The starting design is a 126-residue nanobody against a plasmid stabilization system protein from the Patescibacteria group, possibly a single domain of that protein. All structures here are computed, as is every judgment of whether a substitution strengthens or weakens binding, and nothing is measured.

Target sequence: MVLSYEVRLTSKCQKNIKKLSRVDLERCLAKIKVLESFSPKTTNVKKLQGIDSKVYRLRIGNIRVIFEVDSTTKIVWILEMGYRGGVYDDL

Starting nanobody, numbered sequentially rather than by an antibody scheme: QVQLVESGGGLVQPGGSLRLSCAASGSISDHNAMGWYRQAPGKQRELVAHILGGILTYYADSVKGRFTISRDNAKNTVYLQMNSLKPEDTAVYYCNEAKLFSGDPARRPPSPDDSWGQGTQVTVSS

Predicted structure:
């Protein structure tokens, strides 16, 4: 399998991960790494309504990950992540 | 801040291999990125590779496919396996622990909050 994407974390996301437990961080990083092979067949993601059609939500237990796929640069940007309620409560 | 000590540098012929090690004096947080930078004479220190949580890796374009970064949590040690070495890889290699790292690794400047090793010389020459 040829990896199509490079996964990168925004500065906001890097601050978000500091709030995760070590176990949850490890789980999240493993799931996020799978996005290097992002395709139309990628499961467990939801395209976000009312936003650029390239923005998705990935659920990892009670953790939410918001990411954007830039097919031109071949980068998946992890925009933010956090425990359910925490990330969206700040919005 | 932890103390970081690099080892494994040396003189090698083009096409050869070296494995650099970076031993930490204490626990390295999985929330911080560990990485390798290099600096050739008269040039700026540049990012070579990062690893986050032992899982997510980044490589400079110039080393992709030739270098592999890895982490051994039991030994508090980060490695850089360097294969197919070229004269252009000649530099002092520095180990680094970063609290924040650029989403664009080519543009990440050194931070005062980072921990750095003393460096190990790699020379690729016939």
């Amino acid at each position: 399998m040829v990896l199509s994407y490079e996964v990168r974390l925004t500065s906001k996301c890097q601050k978000n991960i500091k709030k995760l437990s070590r176990v949850d961080l490890e789980r999240c990083l493993a799931k996020i790494k799978v996005l290097e092979s992002f395709s139309p067949k990628t499961t467990n993601v939801k395209k976000l309504q009312g936003i650029d059609s390239k923005v998705y939500r990935l659920r990892i237990g009670n953790i939410r990950v918001i990411f954007e796929v830039d097919s031109t640069t071949k980068i998946v940007w992890i925009l933010e992540m956090g425990y359910r309620g925490g990330v969206y409560d700040d919005l | 801040q932890v103390q970081l000590v690099e080892s494994g540098g040396g003189l090698v012929q083009p096409g050869g291999s070296l494995r650099l090690s970076c031993a930490a004096s204490g626990s390295i947080s999985d929330h911080n990125a560990m990485g390798w930078y290099r600096q050739a004479p008269g040039k700026q220190r540049e990012l070579v590779a990062h690893i986050l949580g032992g899982i997510l890796t980044y490589y400079a374009d110039s080393v992709k496919g030739r270098f592999t970064i890895s982490r051994d949590n039991a030994k508090n040690t980060v490695y850089l396996q360097m294969n197919s070495l070229k004269p252009e890889d000649t530099a002092v290699y520095y180990c680094n622990e970063a609290k924040l790292f650029s989403g664009d690794p080519a543009r990440r400047p050194p931070s005062p909050d980072d921990s750095w090793g003393q460096g190990t010389q790699v020379t690729v020459s016939s």

The nanobody lies across a helical face of the target and a neighbouring strand. In CDR1, its D30, H31 and N32 meet the target stretch from I17 to L25. In CDR2, L52, I55 and L56 all rest on target L29, while Y58 and framework residue K64 reach target E6. CDR3 uses its backbone to hydrogen-bond with target R8, Q14 and K18.

## Mutant 1: G54Y

Binder G54, in CDR2, has no steady contact with the target. The predicted interaction of the G54Y mutant loses a great deal of strength against the starting design. No reliable pose emerges, so contacts cannot explain the loss.

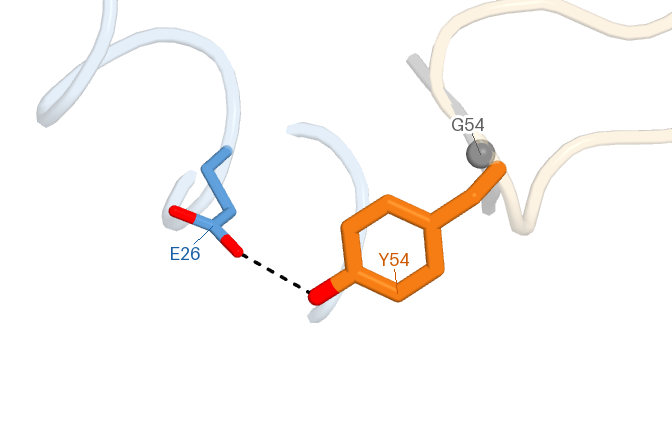
G54Y near target E26, with the old side chain gray, the new one orange and target residues blue. These views use one predicted model apiece and draw its polar contacts as dashes; the discussion ignores those that don't recur across predictions.

## Mutant 2: N32D, Y58N, D104I

Binder N32 hydrogen-bonds to target K18, Y58 rests on target E6, and D104 grazes target R8 and W77. With all three substituted, the nanobody is predicted to bind far more loosely. Its placement is uncertain, and the cost cannot be assigned to any one substitution.

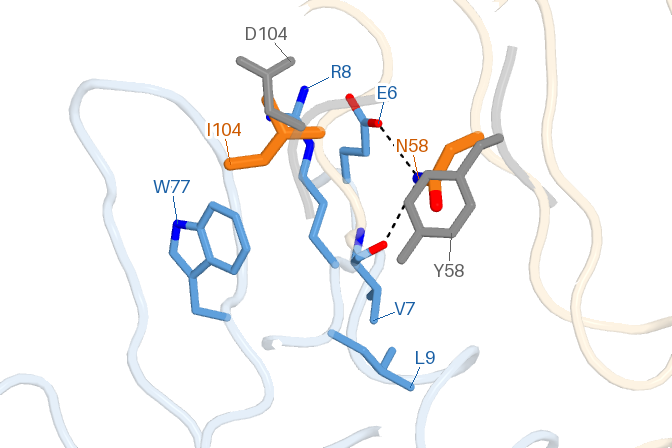
Y58N and D104I beside target E6, R8 and W77.

## Mutant 3: D30S, G54Y, L100D

Binder D30 lies against target R22, G54 has no regular partner, and L100 leans on target Q14. The binder bearing D30S, G54Y and L100D is predicted to engage the target more tightly than the starting design does, and becomes the best design so far.

S30 hydrogen-bonds to target E26 and Y54 settles against the same glutamate, while D100 only brushes Q14. Binder H31 gains contact with target I17 and R22, and the salt bridge from K64 to target E6 is lost. Removing an acid near E26 may ease repulsion, but no substitution can be credited separately. G54Y fares badly alone, so its effect appears to depend on its companions.

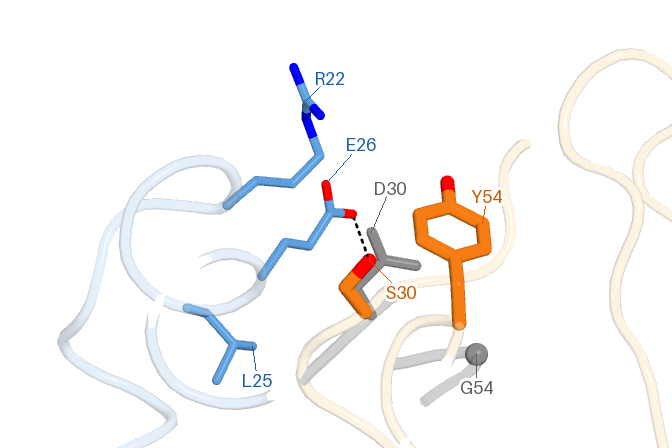
D30S and G54Y beside target R22, L25 and E26.

## Mutant 4: F101L

Binder F101, in CDR3, lies against target L9, Q14 and I17, and its backbone hydrogen-bonds to Q14. The computed binding call for F101L is a loss, so the phenylalanine stays. Leucine keeps the backbone bond and the L9 contact but no longer covers Q14 or I17. The reduced coverage may be the cost in this background.

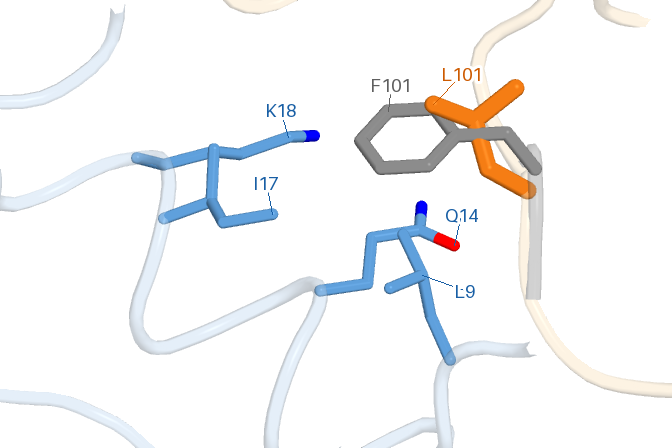
F101L among target L9, Q14, I17 and K18.

## Mutant 5: Y58W

Binder Y58, in CDR2, now only skims target E6. For Y58W, the takeaway is that predicted binding improves, and this mutant becomes the best design so far. Tryptophan sits firmly against E6, probably because its larger ring better spans the gap to the strand. Elsewhere, binder F101 loses contact with target I17.

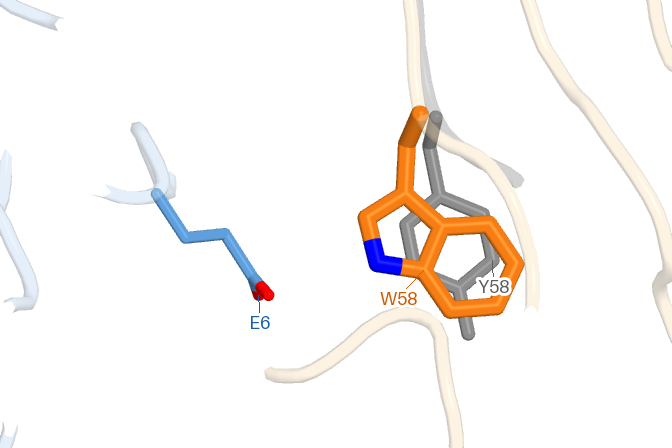
Y58W beside target E6.

## Mutant 6: F101Q

Binder F101 now touches target L9 and Q14 and retains its backbone bond to Q14. In complex with the target, the F101Q mutant is predicted to bind less favorably than the best design so far, and is set aside. Glutamine adds a side-chain hydrogen bond to Q14, but the L9 contact disappears, as does the bond from binder S102 to target S11. A polar side chain may suit this partly hydrophobic spot poorly.

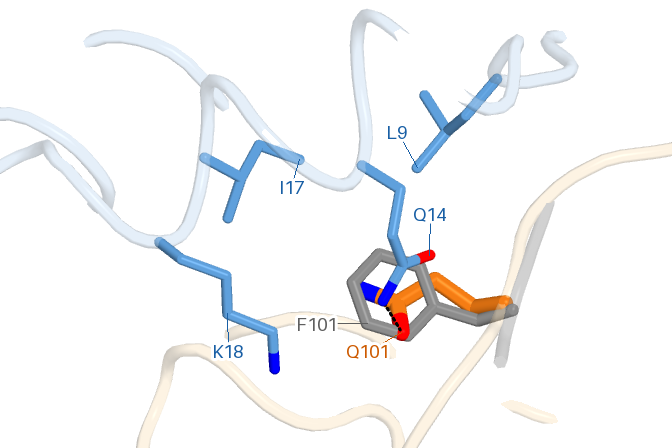
F101Q among target L9, Q14, I17 and K18.

## Mutant 7: G103F

Binder G103, in CDR3, forms a backbone-to-backbone hydrogen bond with target L9. The modelled interaction of the G103F mutant is far weaker than that of the best design so far, and has no dependable pose. With the two backbones so close, there is probably little room for a phenyl ring.

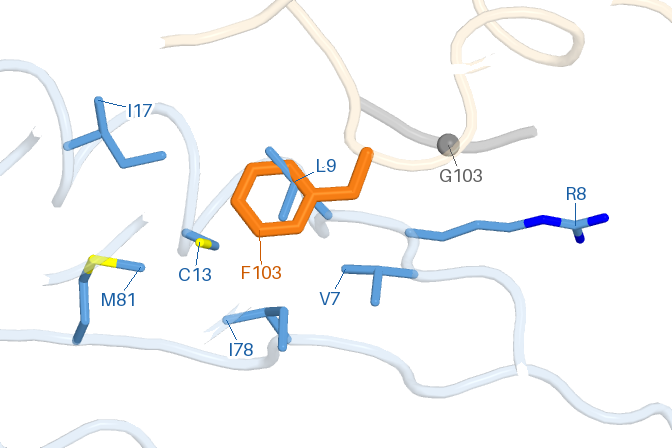
G103F laid onto the earlier design's pose, near target V7, R8, L9 and C13.

## Mutant 8: G53L, I55M, S102R

Binder G53 grazes target L29, and I55 rests on target L29 and K33. Binder S102 touches target T10 and hydrogen-bonds to S11 and, through its backbone, Q14. With G53L, I55M and S102R, the nanobody is expected to bind far more loosely, and it finds no convincing pose. Crowding from the longer side chains is plausible, though their effects cannot be separated.

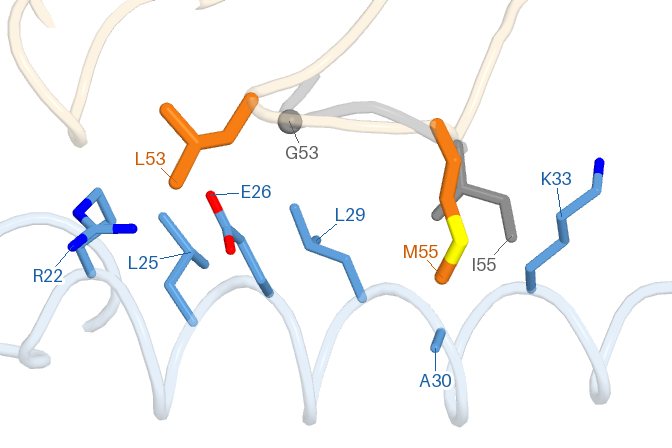
I55M and G53L laid onto the earlier design's pose, near target E26, L29 and K33.

## Mutant 9: L52K

Binder L52, in CDR2, makes a hydrophobic contact with target L29. The binder bearing L52K is predicted to engage the target far less tightly than the best design so far does. It adopts a different pose, in which K52 forms a salt bridge with target E68, outside the original site. A charge is probably unwelcome against L29, and the new bridge does not appear to compensate.

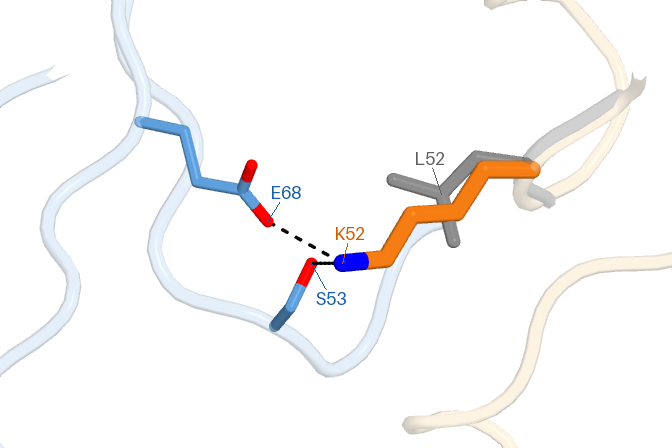
L52K near target S53 and E68, with the old binder laid onto the new pose.

## Mutant 10: F101L

F101L is now made in the design carrying W58, where binder F101 touches target L9 and Q14 and bonds to Q14 through its backbone. The computed binding call is a gain, making this the best design so far.

L101 keeps only the backbone bond, and the surrounding contacts shift. Binder W58 trades its contact with target E6 for a hydrogen bond to the backbone of target V7, while D100 settles on target Q14 and S102 on target S11. Binder S102 loses its bond to Q14, and P105 eases away from target R8. Only Y58W separates this mutant from mutant 4, so leucine seems to help by permitting a rearrangement that depends on the tryptophan.

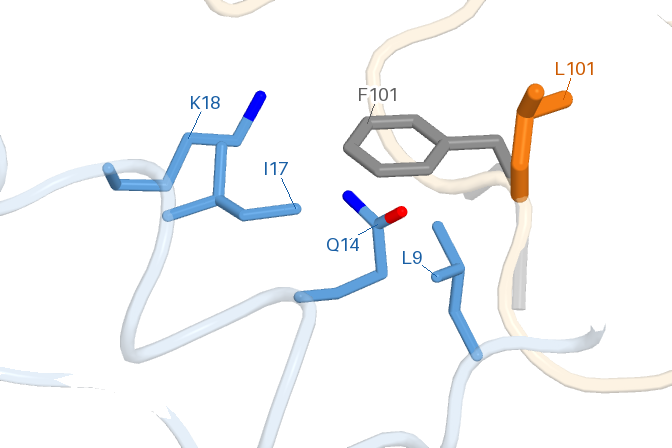
F101L among target L9, Q14, I17 and K18.

## Mutant 11: D100G

Binder D100, in CDR3, rests against target Q14. The takeaway for D100G is that predicted binding deteriorates sharply. Glycine makes no lasting contact, binder L101 loses its backbone bond to Q14, and S102 lets go of target T10 and its bond to S11. Gains elsewhere, including the return of the K64 bridge to target E6, do not offset this. Glycine may leave the loop too flexible to hold its neighbours in place.

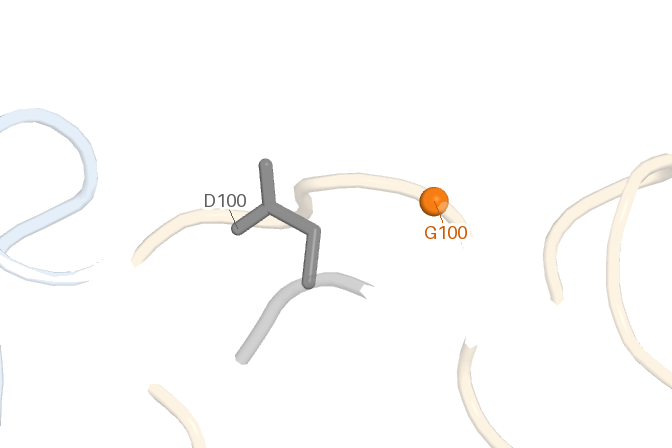
D100G with the old binder laid onto the new pose and no target residue close enough to draw.

## Mutant 12: G53T, Y54P, W58Y

In CDR2, binder G53 brushes target L29, Y54 lies on target E26, and W58 bonds to the backbone of target V7. The mutant with G53T, Y54P and W58Y is predicted to bind much less favorably than the best design so far, with no trustworthy pose. Proline could distort the loop and tyrosine lacks the indole NH, but neither effect is isolated here.

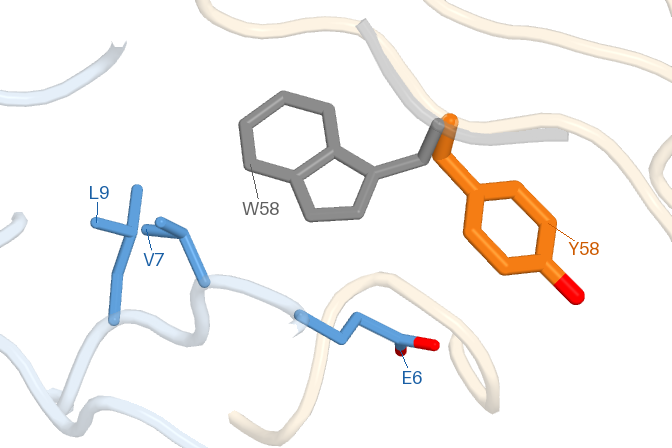
W58Y laid onto the earlier design's pose, near target E6, V7 and L9.

## Mutant 13: H31A, S102W, P105W

Binder H31 nestles among target I17, K18 and L25 and hydrogen-bonds to K18 and the L20 backbone. Binder S102 touches target T10 and bonds to S11, while P105 skims target V7 and R8. The predicted interaction of the H31A, S102W and P105W mutant loses much of its strength, and no pose is well supported. Either the missing histidine ring or the added bulk in CDR3 could be responsible.

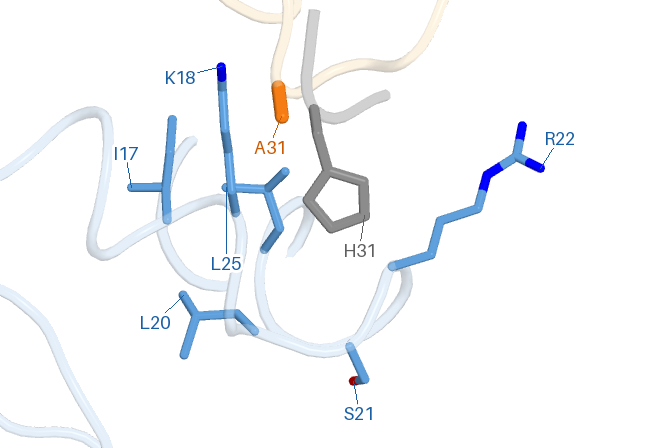
H31A among target I17, K18, L20 and L25.

## Mutant 14: H31V

This mutant changes only binder H31, which touches target I17, K18 and L25 and whose ring bonds to the backbone of target L20. With H31V, the nanobody is predicted to bind far more loosely, and cannot be placed reliably. Valine, like alanine, is shorter than histidine and has no side-chain hydrogen-bond donor. The site probably needs both the reach and the polarity of the ring.

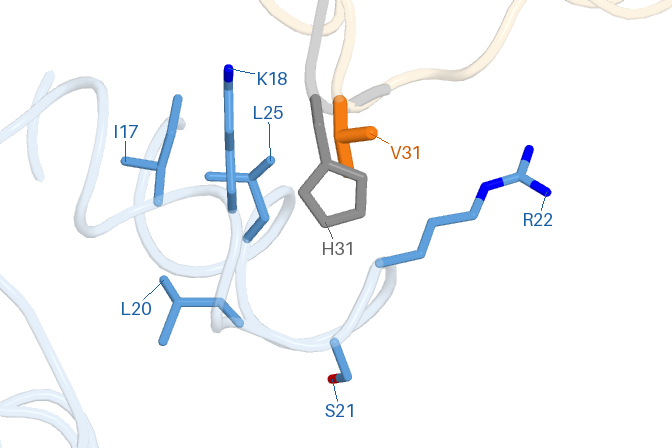
H31V among target I17, K18, L20 and L25.

## Mutant 15: G53A

Binder G53 makes only a glancing contact with target L29. The binder bearing G53A is expected to engage the target less tightly than the best design so far does. Alanine grazes target E26 and L29, and binder I55 gains contact with E26, so the contacts do not explain the loss. The loop may need a backbone shape that favors glycine, which would also fit the mutants containing G53L and G53T.

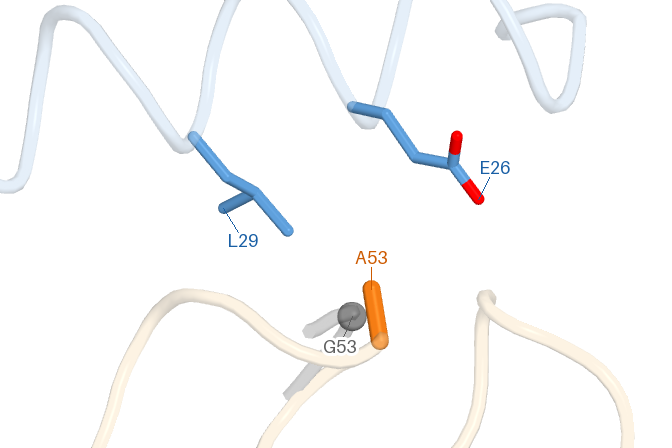
G53A beside target E26 and L29.

## Mutant 16: S30T, N32E, P105D

Binder S30 touches target R22 and bonds to E26, N32 bonds to target K18, and P105 lightly meets target V7 and R8. The computed binding call for S30T, N32E and P105D together is a large loss.

E32 forms a salt bridge with K18, but T30 lacks the E26 bond and D105 only skims target R8 and W77. Binder H31 also loses target I17, and D100 loses target Q14. The disturbed fit may outweigh the new charge pair, although no single substitution can be blamed.

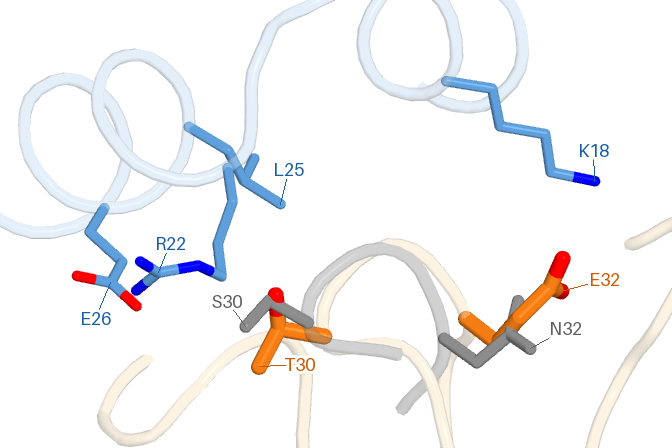
S30T and N32E beside target K18, R22, L25 and E26.

## Mutant 17: T57F, L101Y, R107K

Binder T57 grazes target K33 and E36, and the L101 backbone bonds to target Q14. Binder R107 forms a salt bridge with target E6 while lying near the like-charged R8. For T57F, L101Y and R107K, the takeaway is that modelled binding deteriorates greatly.

F57 still makes only slight contact, whereas Y101 spreads over target L9, Q14 and K18. K107 has no steady partner, and binder W58 loses its bond to target V7. Those losses along the strand may outweigh the extra contact at 101, but the substitutions are not tested separately.

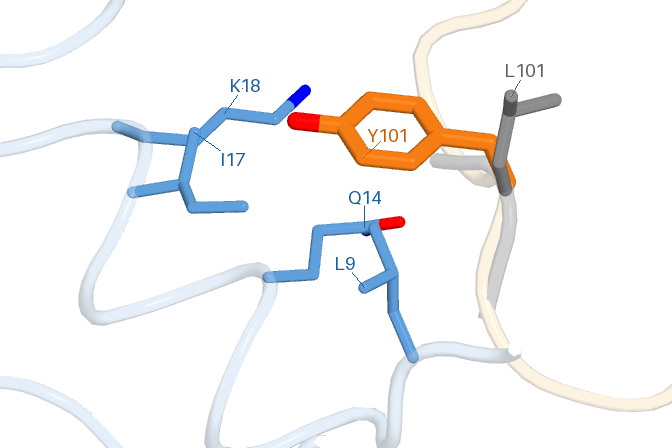
L101Y among target L9, Q14, I17 and K18.

## The resulting design

The best design overall is mutant 10, which carries D30S, G54Y, Y58W, L100D and F101L. It is predicted to bind far better than the starting design, and its interface is modelled with confidence.

Final sequence: QVQLVESGGGLVQPGGSLRLSCAASGSISSHNAMGWYRQAPGKQRELVAHILGYILTWYADSVKGRFTISRDNAKNTVYLQMNSLKPEDTAVYYCNEAKDLSGDPARRPPSPDDSWGQGTQVTVSS

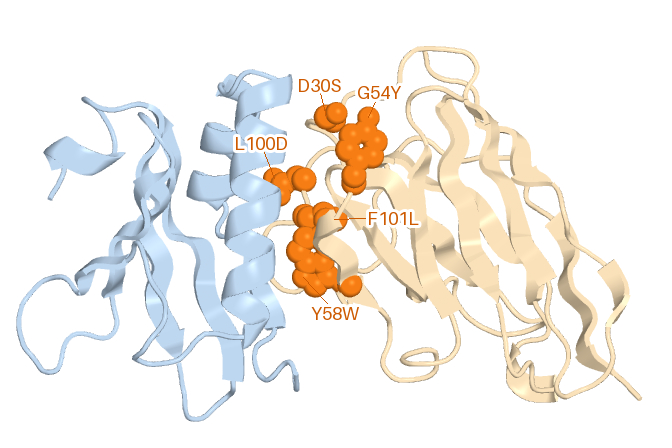
The whole final complex, with the target pale blue, the binder pale orange and the side chains that differ from the start as orange spheres.

## What this target wants from a binder

On the target's helical face, the predictions favor a histidine at binder position 31, fitted among target I17, K18 and L25 and bonded to the L20 backbone. Beside it, the favored design has neutral polar side chains, S30 and N32, bonding to target E26 and K18. Target L29 is best met by hydrophobic residues at binder 52 and 55, with glycine at 53. Tyrosine at 54 covers target E26, but is favored only in combination with D30S and L100D.

Along the target's strand, the predictions favor tryptophan at binder 58 and a glycine at 103 that bonds to the L9 backbone. The favored design also pairs binder D104 with target R8 and R107 with target E6. Near target S11 and Q14, it keeps a side chain at binder 100, a small hydroxyl at 102 and a hydrophobic residue at 101, where leucine is preferred only alongside W58.

The predictions argue against valine at binder 31, lysine at 52, even a methyl group at 53, glycine at 100, glutamine at 101 and a bulky ring at 103. A new salt bridge or hydrogen bond does not by itself improve predicted binding when the surrounding fit is lost.